The target is a transcriptional regulator from Liquorilactobacillus hordei.

Target sequence, possibly a single domain: MKKSTVRKVEDILRDYPKIDRYIEKLEQKARYAAETTTITIDENKALNAFKKQRDVIDDCLNECSKDTEKIIKELYFKRYPQFTLNGIVENHIVSVGHNKAYQLRNNFIEDVAKGMGLYDL

Starting nanobody, numbered sequentially along the chain: QVQLVESGGGLVQAEGSLRLSCLVSGDITDRPISGWYRQAPGKQREFVARIIGTSFTFYADSVRGRFTISKDNSKKTLYLQMGSLQPEDTAVYYCRLISGEEYWGQGTQVTVSS

Backbone model:
Amino acid sequence: MKKSTVRKVEDILRDYPKIDRYIEKLEQKARYAAETTTITIDENKALNAFKKQRDVIDDCLNECSKDTEKIIKELYFKRYPQFTLNGIVENHIVSVGHNKAYQLRNNFIEDVAKGMGLYDL
Amino acid sequence: QVQLVESGGGLVQAEGSLRLSCLVSGDITDRPISGWYRQAPGKQREFVARIIGTSFTFYADSVRGRFTISKDNSKKTLYLQMGSLQPEDTAVYYCRLISGEEYWGQGTQVTVSS
């Protein structure tokens, strides 16, 4: 998978904790626009994209192992991560070694990319 | 088939607390995506809270710090602990469950008086 695709998925994951806020703001604007005509086609596309991102990441989180959950939470869902991936392993946050931890993170990123239609072979 | 039954609504004074329950019946996956939504009169249904897996909880900004979503898988029950309730929290509250398909409960009324 290309490095640019990996970075894109990582940015999506970093925004995921805020995704409900983004969706709510655009849904409120859509409801208001039905009365005042203020929402654009581009804003409606953004709303649908955020809902897709949420749904894909929700499914991936729901299907992954607990060690994967801990890795993704620490690396992407914290505003200020305490550990790198190596730090997660060294501090026994997960029960797997370094090579397996790398594989778990990369597999999760790949699963999100596939769900988003961003995957390249 | 999956059914969701909310309970625990009622009338409460401002700054009060309520605990909503959503009993899930039927065949579901072990780890459904679960959440609470609400609909005030004349408004569209809006997101309140969701729980994913065992530990990921997410909240609307309007309820963050006041509401807590949780679940008890052994009882097949989703909870919403509501604290520091305000009149703006008055709504019909719905539980939502995604398990292959999306399911909604019939709702429970919460009314917060000033």

All structures and binding outcomes described here are computed rather than measured.

## Candidate 1: I52V

We first examine I52V, in the binder's CDR2, and the prediction is much stronger binding. Ile52 rests against target Asp58 and Leu61, and valine keeps both contacts with one carbon fewer. The contacts alone do not explain the gain, but a smaller side chain may let the loop sit more comfortably against the target helix. This candidate becomes the running best.

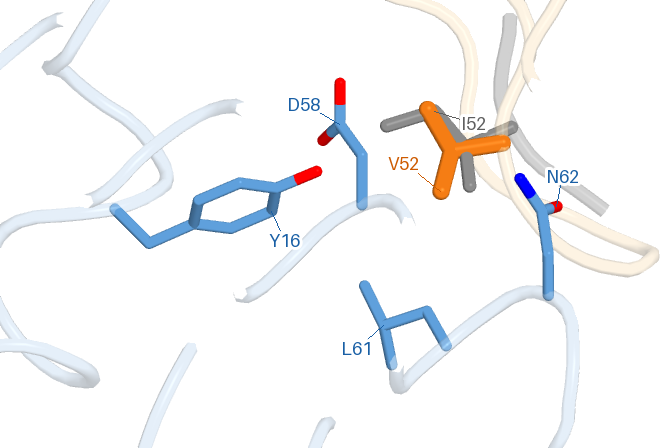
I52V beside target Tyr16, Asp58, Leu61 and Asn62, with the old side chain gray, the new one orange and target residues blue. Each close-up shows one of several predicted models, with close polar atoms joined by dashes; the text counts only contacts that most of the models share.

## Candidate 2: S55E, R96P, I98W

With S55E, R96P and I98W, the binder is expected to be far poorer than the running best. Previously, Arg96 in CDR3 forms a salt bridge with target Asp55, Ile98 grazes target Asp55 and Asp59, and Ser55 brushes target Glu69. The candidate has no reliable binding position. The lost charge, a proline-distorted backbone, tryptophan's bulk or repulsion from Glu69 could each contribute, and all three edits are dropped.

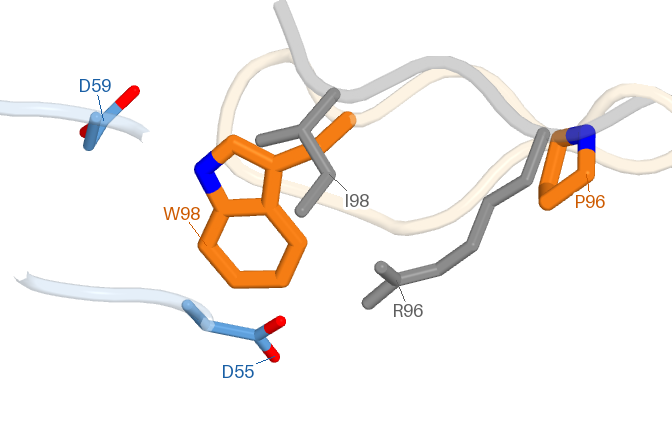
I98W and R96P laid onto the earlier pose, near target Asp55 and Asp59.

## Candidate 3: R96D

In the computational screen, R96D is predicted to weaken binding greatly. The binder can no longer be placed with confidence. Reversing the charge plausibly turns the attraction to target Asp55 into repulsion, so Arg96 stays.

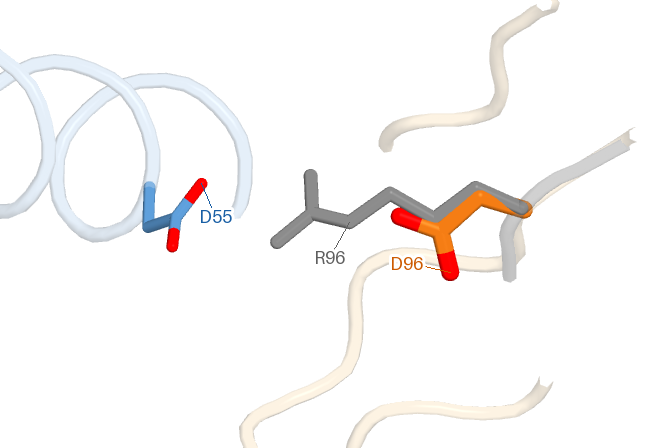
R96D laid onto the earlier pose, beside target Asp55.

## Candidate 4: I33T, R50K, F56L

Next come I33T, R50K and F56L, and the prediction is enhanced binding. In CDR1, Thr33 trades isoleucine's packing against target Asp58 for a hydrogen bond to target Asn62. In CDR2, Lys50 retains arginine's salt bridges to target Asp20 and Asp58 and its hydrogen bond to Tyr16, but no longer crowds the target's positive Arg54. Leu56 covers the same target patch as phenylalanine: Leu61, Glu69, Lys73 and Phe77.

Elsewhere, binder Gln44 and Phe47 gain contacts with target Gln28 and Glu24, respectively, while binder Thr54 loses its contact with target Lys66. Better polar pairing and less repulsion may explain the gain, though no single edit can take the credit. All three enter the running best.

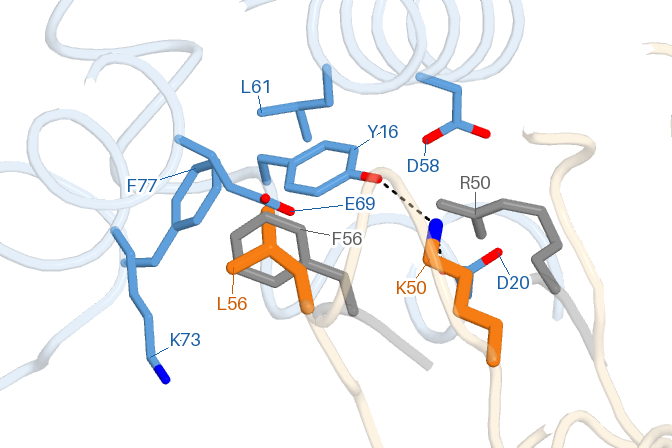
R50K and F56L among target Tyr16, Asp20, Asp58, Leu61, Glu69, Lys73 and Phe77.

## Candidate 5: K50G, S55T, L56E

K50G, S55T and L56E give a binder modelled as far poorer than the running best. No dependable pose emerges. Glycine cannot supply the salt bridges of Lys50, and glutamate would bring negative charge to a largely hydrophobic patch beside target Glu69. Either could be costly, and threonine might also disturb the backbone hydrogen bond from binder Ser55 to Glu69. None is kept.

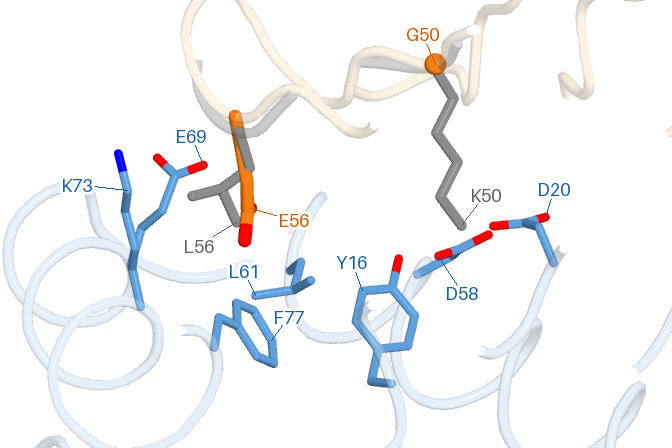
L56E and K50G laid onto the earlier pose, with target residues including Asp20, Asp58, Leu61 and Glu69.

## Candidate 6: I98S

The screen predicts that I98S strengthens binding. Neither isoleucine nor serine at this CDR3 position touches the target consistently, so direct contacts do not explain the result. Binder Thr33, however, gains a hydrogen bond and packing with target Asp58, which suggests an indirect adjustment in how the binder sits. Ser98 joins the running best.

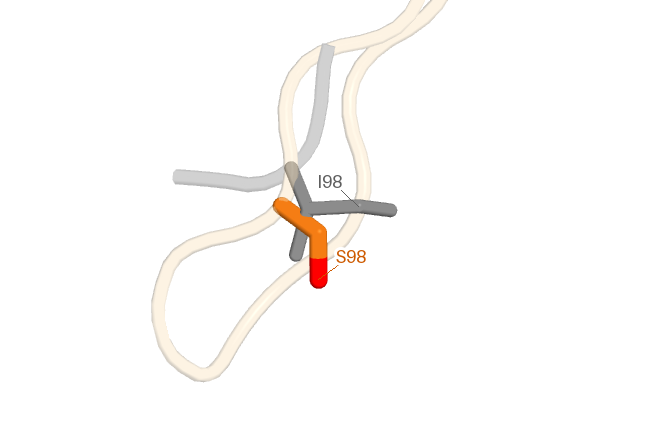
I98S, with no target residue close enough to be drawn.

## Candidate 7: V52W

For V52W, the prediction is sharply reduced binding. Val52 fits against target Asp58 and Leu61, whereas the tryptophan candidate finds no convincing placement. Together with the advantage of valine over isoleucine, this suggests a tight space that cannot hold a large ring. Val52 stays.

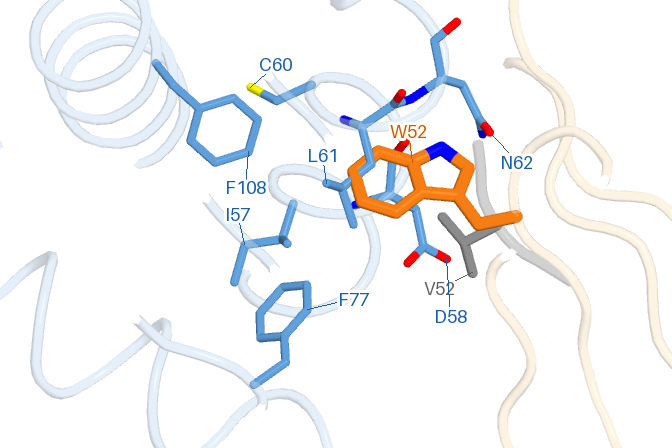
V52W laid onto the earlier pose, with target residues including Asp58, Leu61, Asn62 and Phe77.

## Candidate 8: K50H

With K50H, the binder is expected to be much poorer than the running best. It adopts a different pose, in which His50 hydrogen-bonds to target Asp111 and leans on Lys114, replacing lysine's contacts with target Tyr16, Asp20 and Asp58. Histidine is shorter and mostly neutral, so it probably cannot hold the two original aspartates. The edit is dropped.

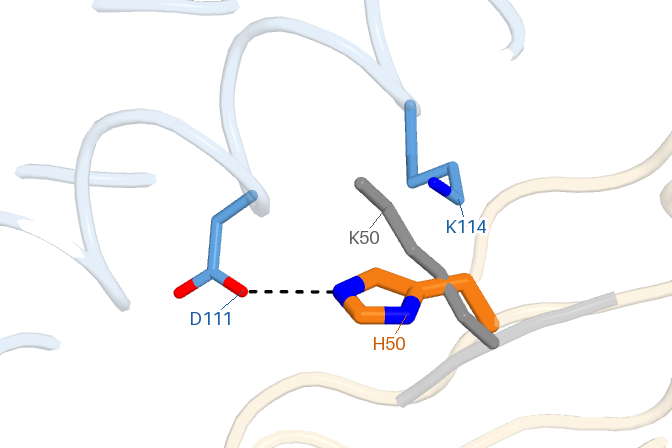
K50H near target Asp111 and Lys114, with the old binder laid onto the new pose.

## Candidate 9: K50F

In the screen, K50F is predicted to weaken binding severely. The complex has no well-defined arrangement. Phenylalanine offers neither a charge for target Asp20 and Asp58 nor a side-chain hydrogen bond for Tyr16, which supports the inference that this site needs a cation. Lys50 remains.

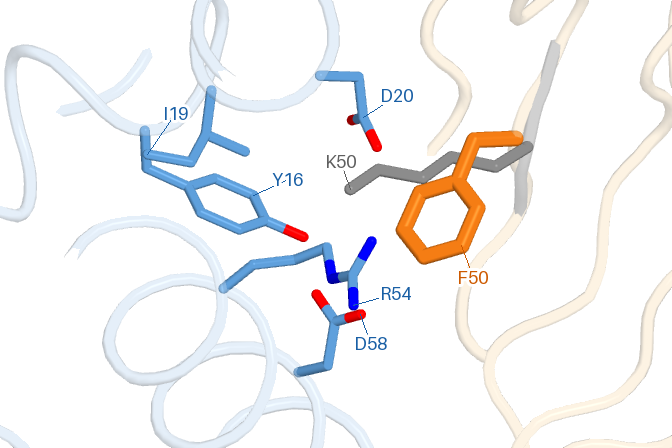
K50F laid onto the earlier pose, among target Tyr16, Ile19, Asp20, Arg54 and Asp58.

## Candidate 10: K50P, L56M, R96Y

Taking K50P, L56M and R96Y together, the prediction is greatly reduced binding. No trustworthy pose is found. Losing the Lys50 salt bridges may be enough, and proline could also distort the strand. The effects of methionine on the patch around target Leu61, and of replacing binder Arg96, now near the like-charged target Arg54, cannot be separated. The running best is unchanged.

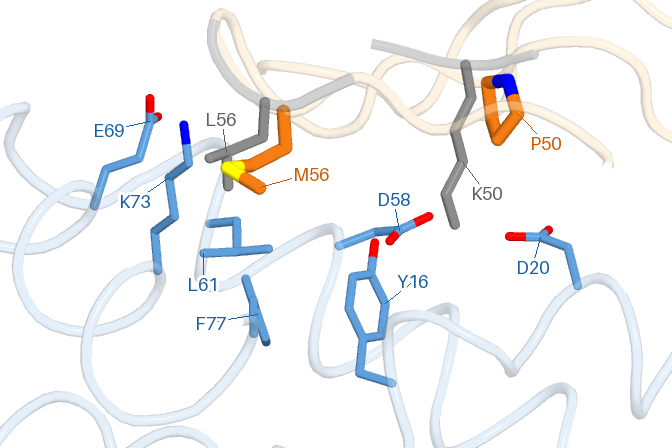
L56M and K50P laid onto the earlier pose, with target residues including Asp20, Asp58, Leu61 and Phe77.

## Candidate 11: R31Q

R31Q gives a binder modelled as far poorer than the running best. Arg31, in CDR1, hydrogen-bonds with target Asn62 and lies against both Asn62 and Glu63. With glutamine, the binder shifts to another pose, where Gln31 only skims target Tyr22. A long, positive side chain may suit this acidic part of the target better than a neutral amide. Arg31 is retained.

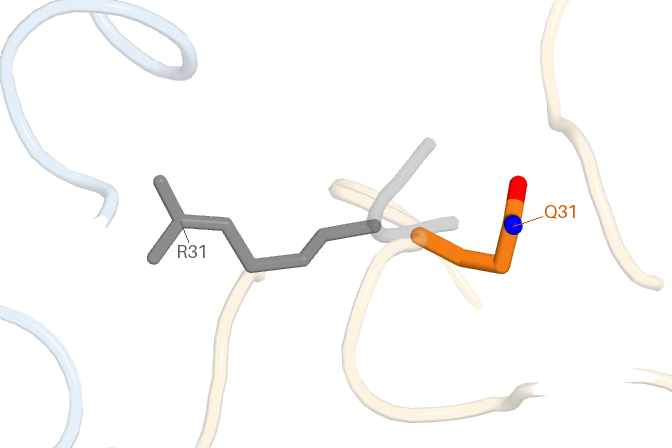
R31Q with the old binder laid onto the new pose and no target residue close enough to be drawn.

## Candidate 12: L56I

The screen predicts that L56I weakens binding. Both isomers touch target Leu61, Glu69, Lys73 and Phe77, so the contacts leave the loss unexplained. Isoleucine branches closer to the backbone and may fit the same surface less well. Leu56 stays.

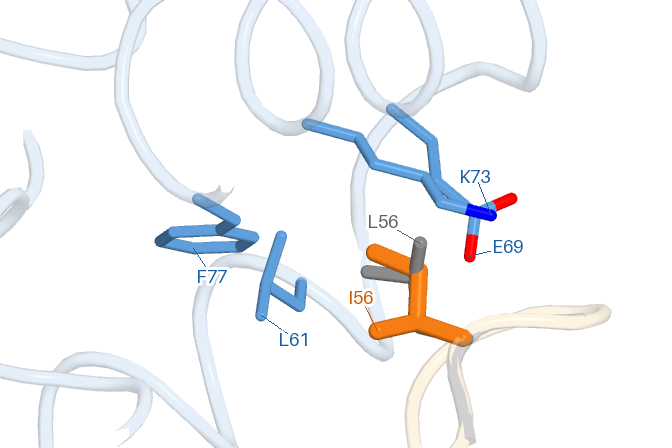
L56I against target Leu61, Glu69, Lys73 and Phe77.

## Candidate 13: R31K

For R31K, the prediction is essentially unchanged binding. Lysine keeps the packing and the hydrogen bond from its own backbone to target Asn62, but loses arginine's bond to the Asn62 backbone and its contact with Glu63. Set beside R31Q, this suggests that charge and length matter more than arginine's particular contacts. The running best keeps Arg31.

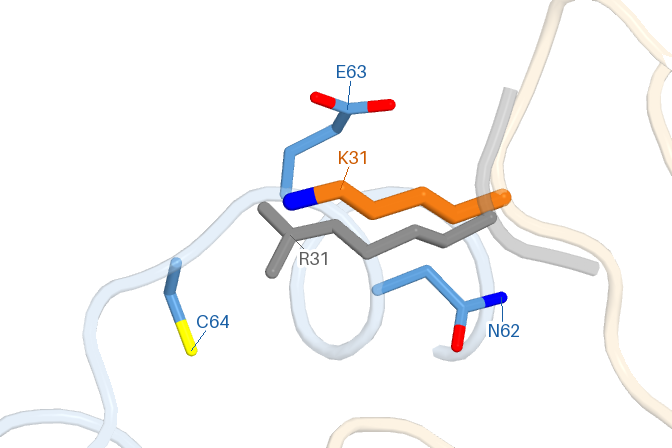
R31K beside target Asn62, Glu63 and Cys64.

## Candidate 14: T54G

With T54G, the binder is expected to be on par with the running best. This CDR2 residue loses its side-chain hydrogen bond to target Glu69 but keeps the backbone one, and binder Thr33 loses its packing against target Asp58. The Thr54 side chain appears dispensable, but with no gain the edit is not adopted.

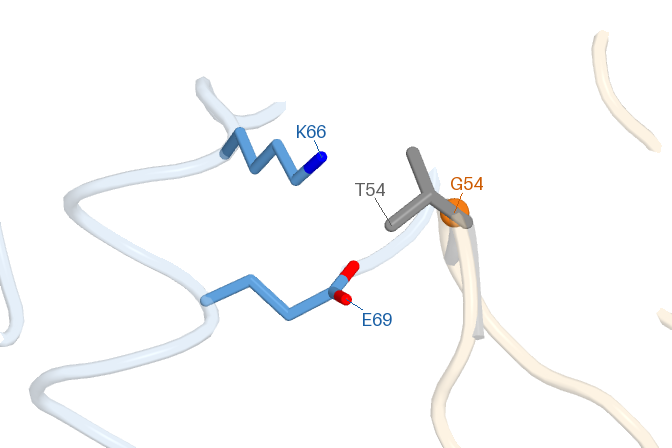
T54G near target Lys66 and Glu69.

## Candidate 15: T29S, P32Y, F58L

In the screen, T29S, P32Y and F58L together are predicted to weaken binding. Before and after, binder position 29 makes no lasting contact and position 32 only grazes target Asn62. Leu58 still meets target Tyr16 and Pro17 but lacks phenylalanine's reach to Phe77. Binder Arg31, Thr33 and Leu56 also lose contacts with target Asn62, Asp58 and Leu61, respectively. The missing ring is a plausible cause, but so is a reshaped CDR1. None of the edits is kept.

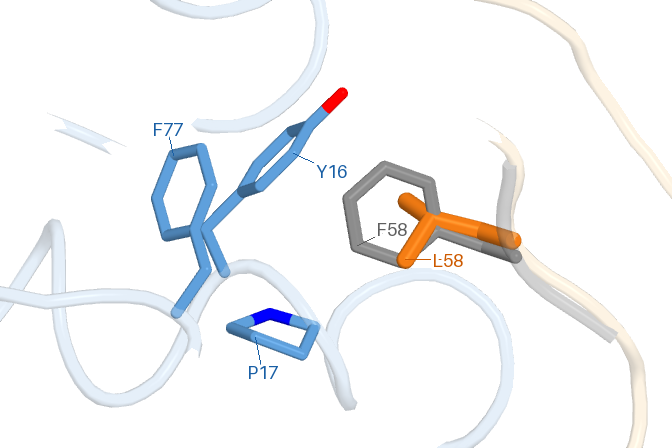
F58L against target Tyr16, Pro17 and Phe77.

## Candidate 16: T33S

Turning to T33S, the prediction is reduced binding. Serine still hydrogen-bonds to target Asn62 and touches Asp58, but the hydrogen bond to Asp58 disappears. Threonine's methyl group may orient the hydroxyl so that it serves both partners. Thr33 stays.

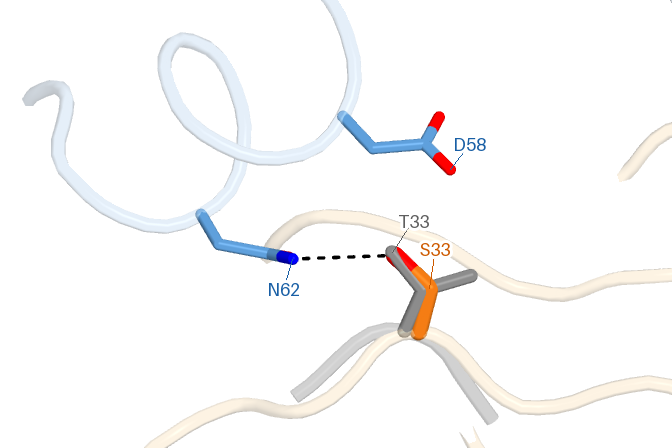
T33S beside target Asp58 and Asn62.

## Candidate 17: T33S, K50L, S55G

T33S, K50L and S55G give a binder modelled as much poorer than the running best. Its position on the target is uncertain. T33S is already unfavorable alone, leucine cannot pair with target Asp20 and Asp58, and glycine may loosen the backbone that bonds to target Glu69. The lost charge probably contributes heavily, though it is not isolated here. All three edits are dropped.

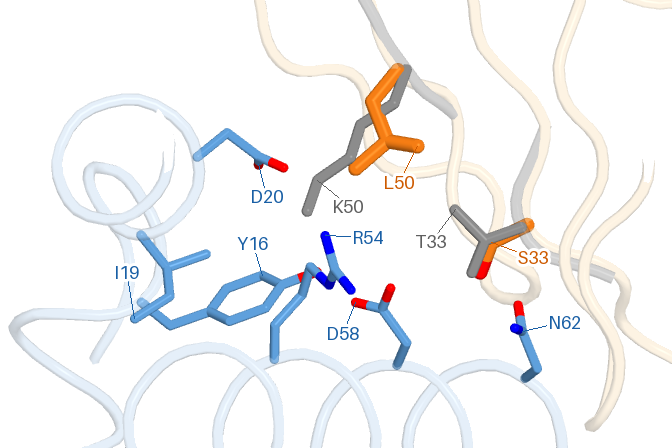
K50L and T33S laid onto the earlier pose, with target residues including Tyr16, Asp20, Asp58 and Asn62.

## What this target wants from a binder

The overall best is candidate 6, which carries I33T, R50K, I52V, F56L and I98S. It is predicted to bind far better than the starting nanobody, and its interface is modelled with confidence.

Final sequence: QVQLVESGGGLVQAEGSLRLSCLVSGDITDRPTSGWYRQAPGKQREFVAKIVGTSLTFYADSVRGRFTISKDNSKKTLYLQMGSLQPEDTAVYYCRLSSGEEYWGQGTQVTVSS

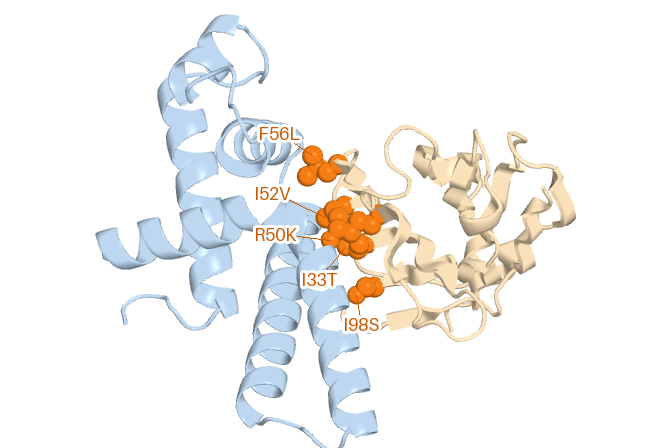
The final complex, with the target pale blue, the binder pale orange and side chains that differ from the start as orange spheres.

The predictions favor a positive side chain at binder position 50, where lysine bridges target Asp20 and Asp58 without crowding Arg54. Nearby, they favor a compact valine at 52 against target Asp58 and Leu61, and a threonine at 33 that hydrogen-bonds to both Asp58 and Asn62. Binder position 31 does best with a long cation, either arginine or lysine.

Binder Leu56 and Phe58 cover the hydrophobic surface formed by target Tyr16, Pro17, Leu61 and Phe77. Leucine is favored over isoleucine at 56, while the case for phenylalanine at 58 rests on a combined edit. The binder backbone at 54 and 55 engages target Glu69, and serine is favored over isoleucine at 98 despite making no steady contact.

The predictions disfavor removing the positive charge at binder positions 31 or 50, adding bulk at 52, trimming 33 to serine and placing aspartate at 96.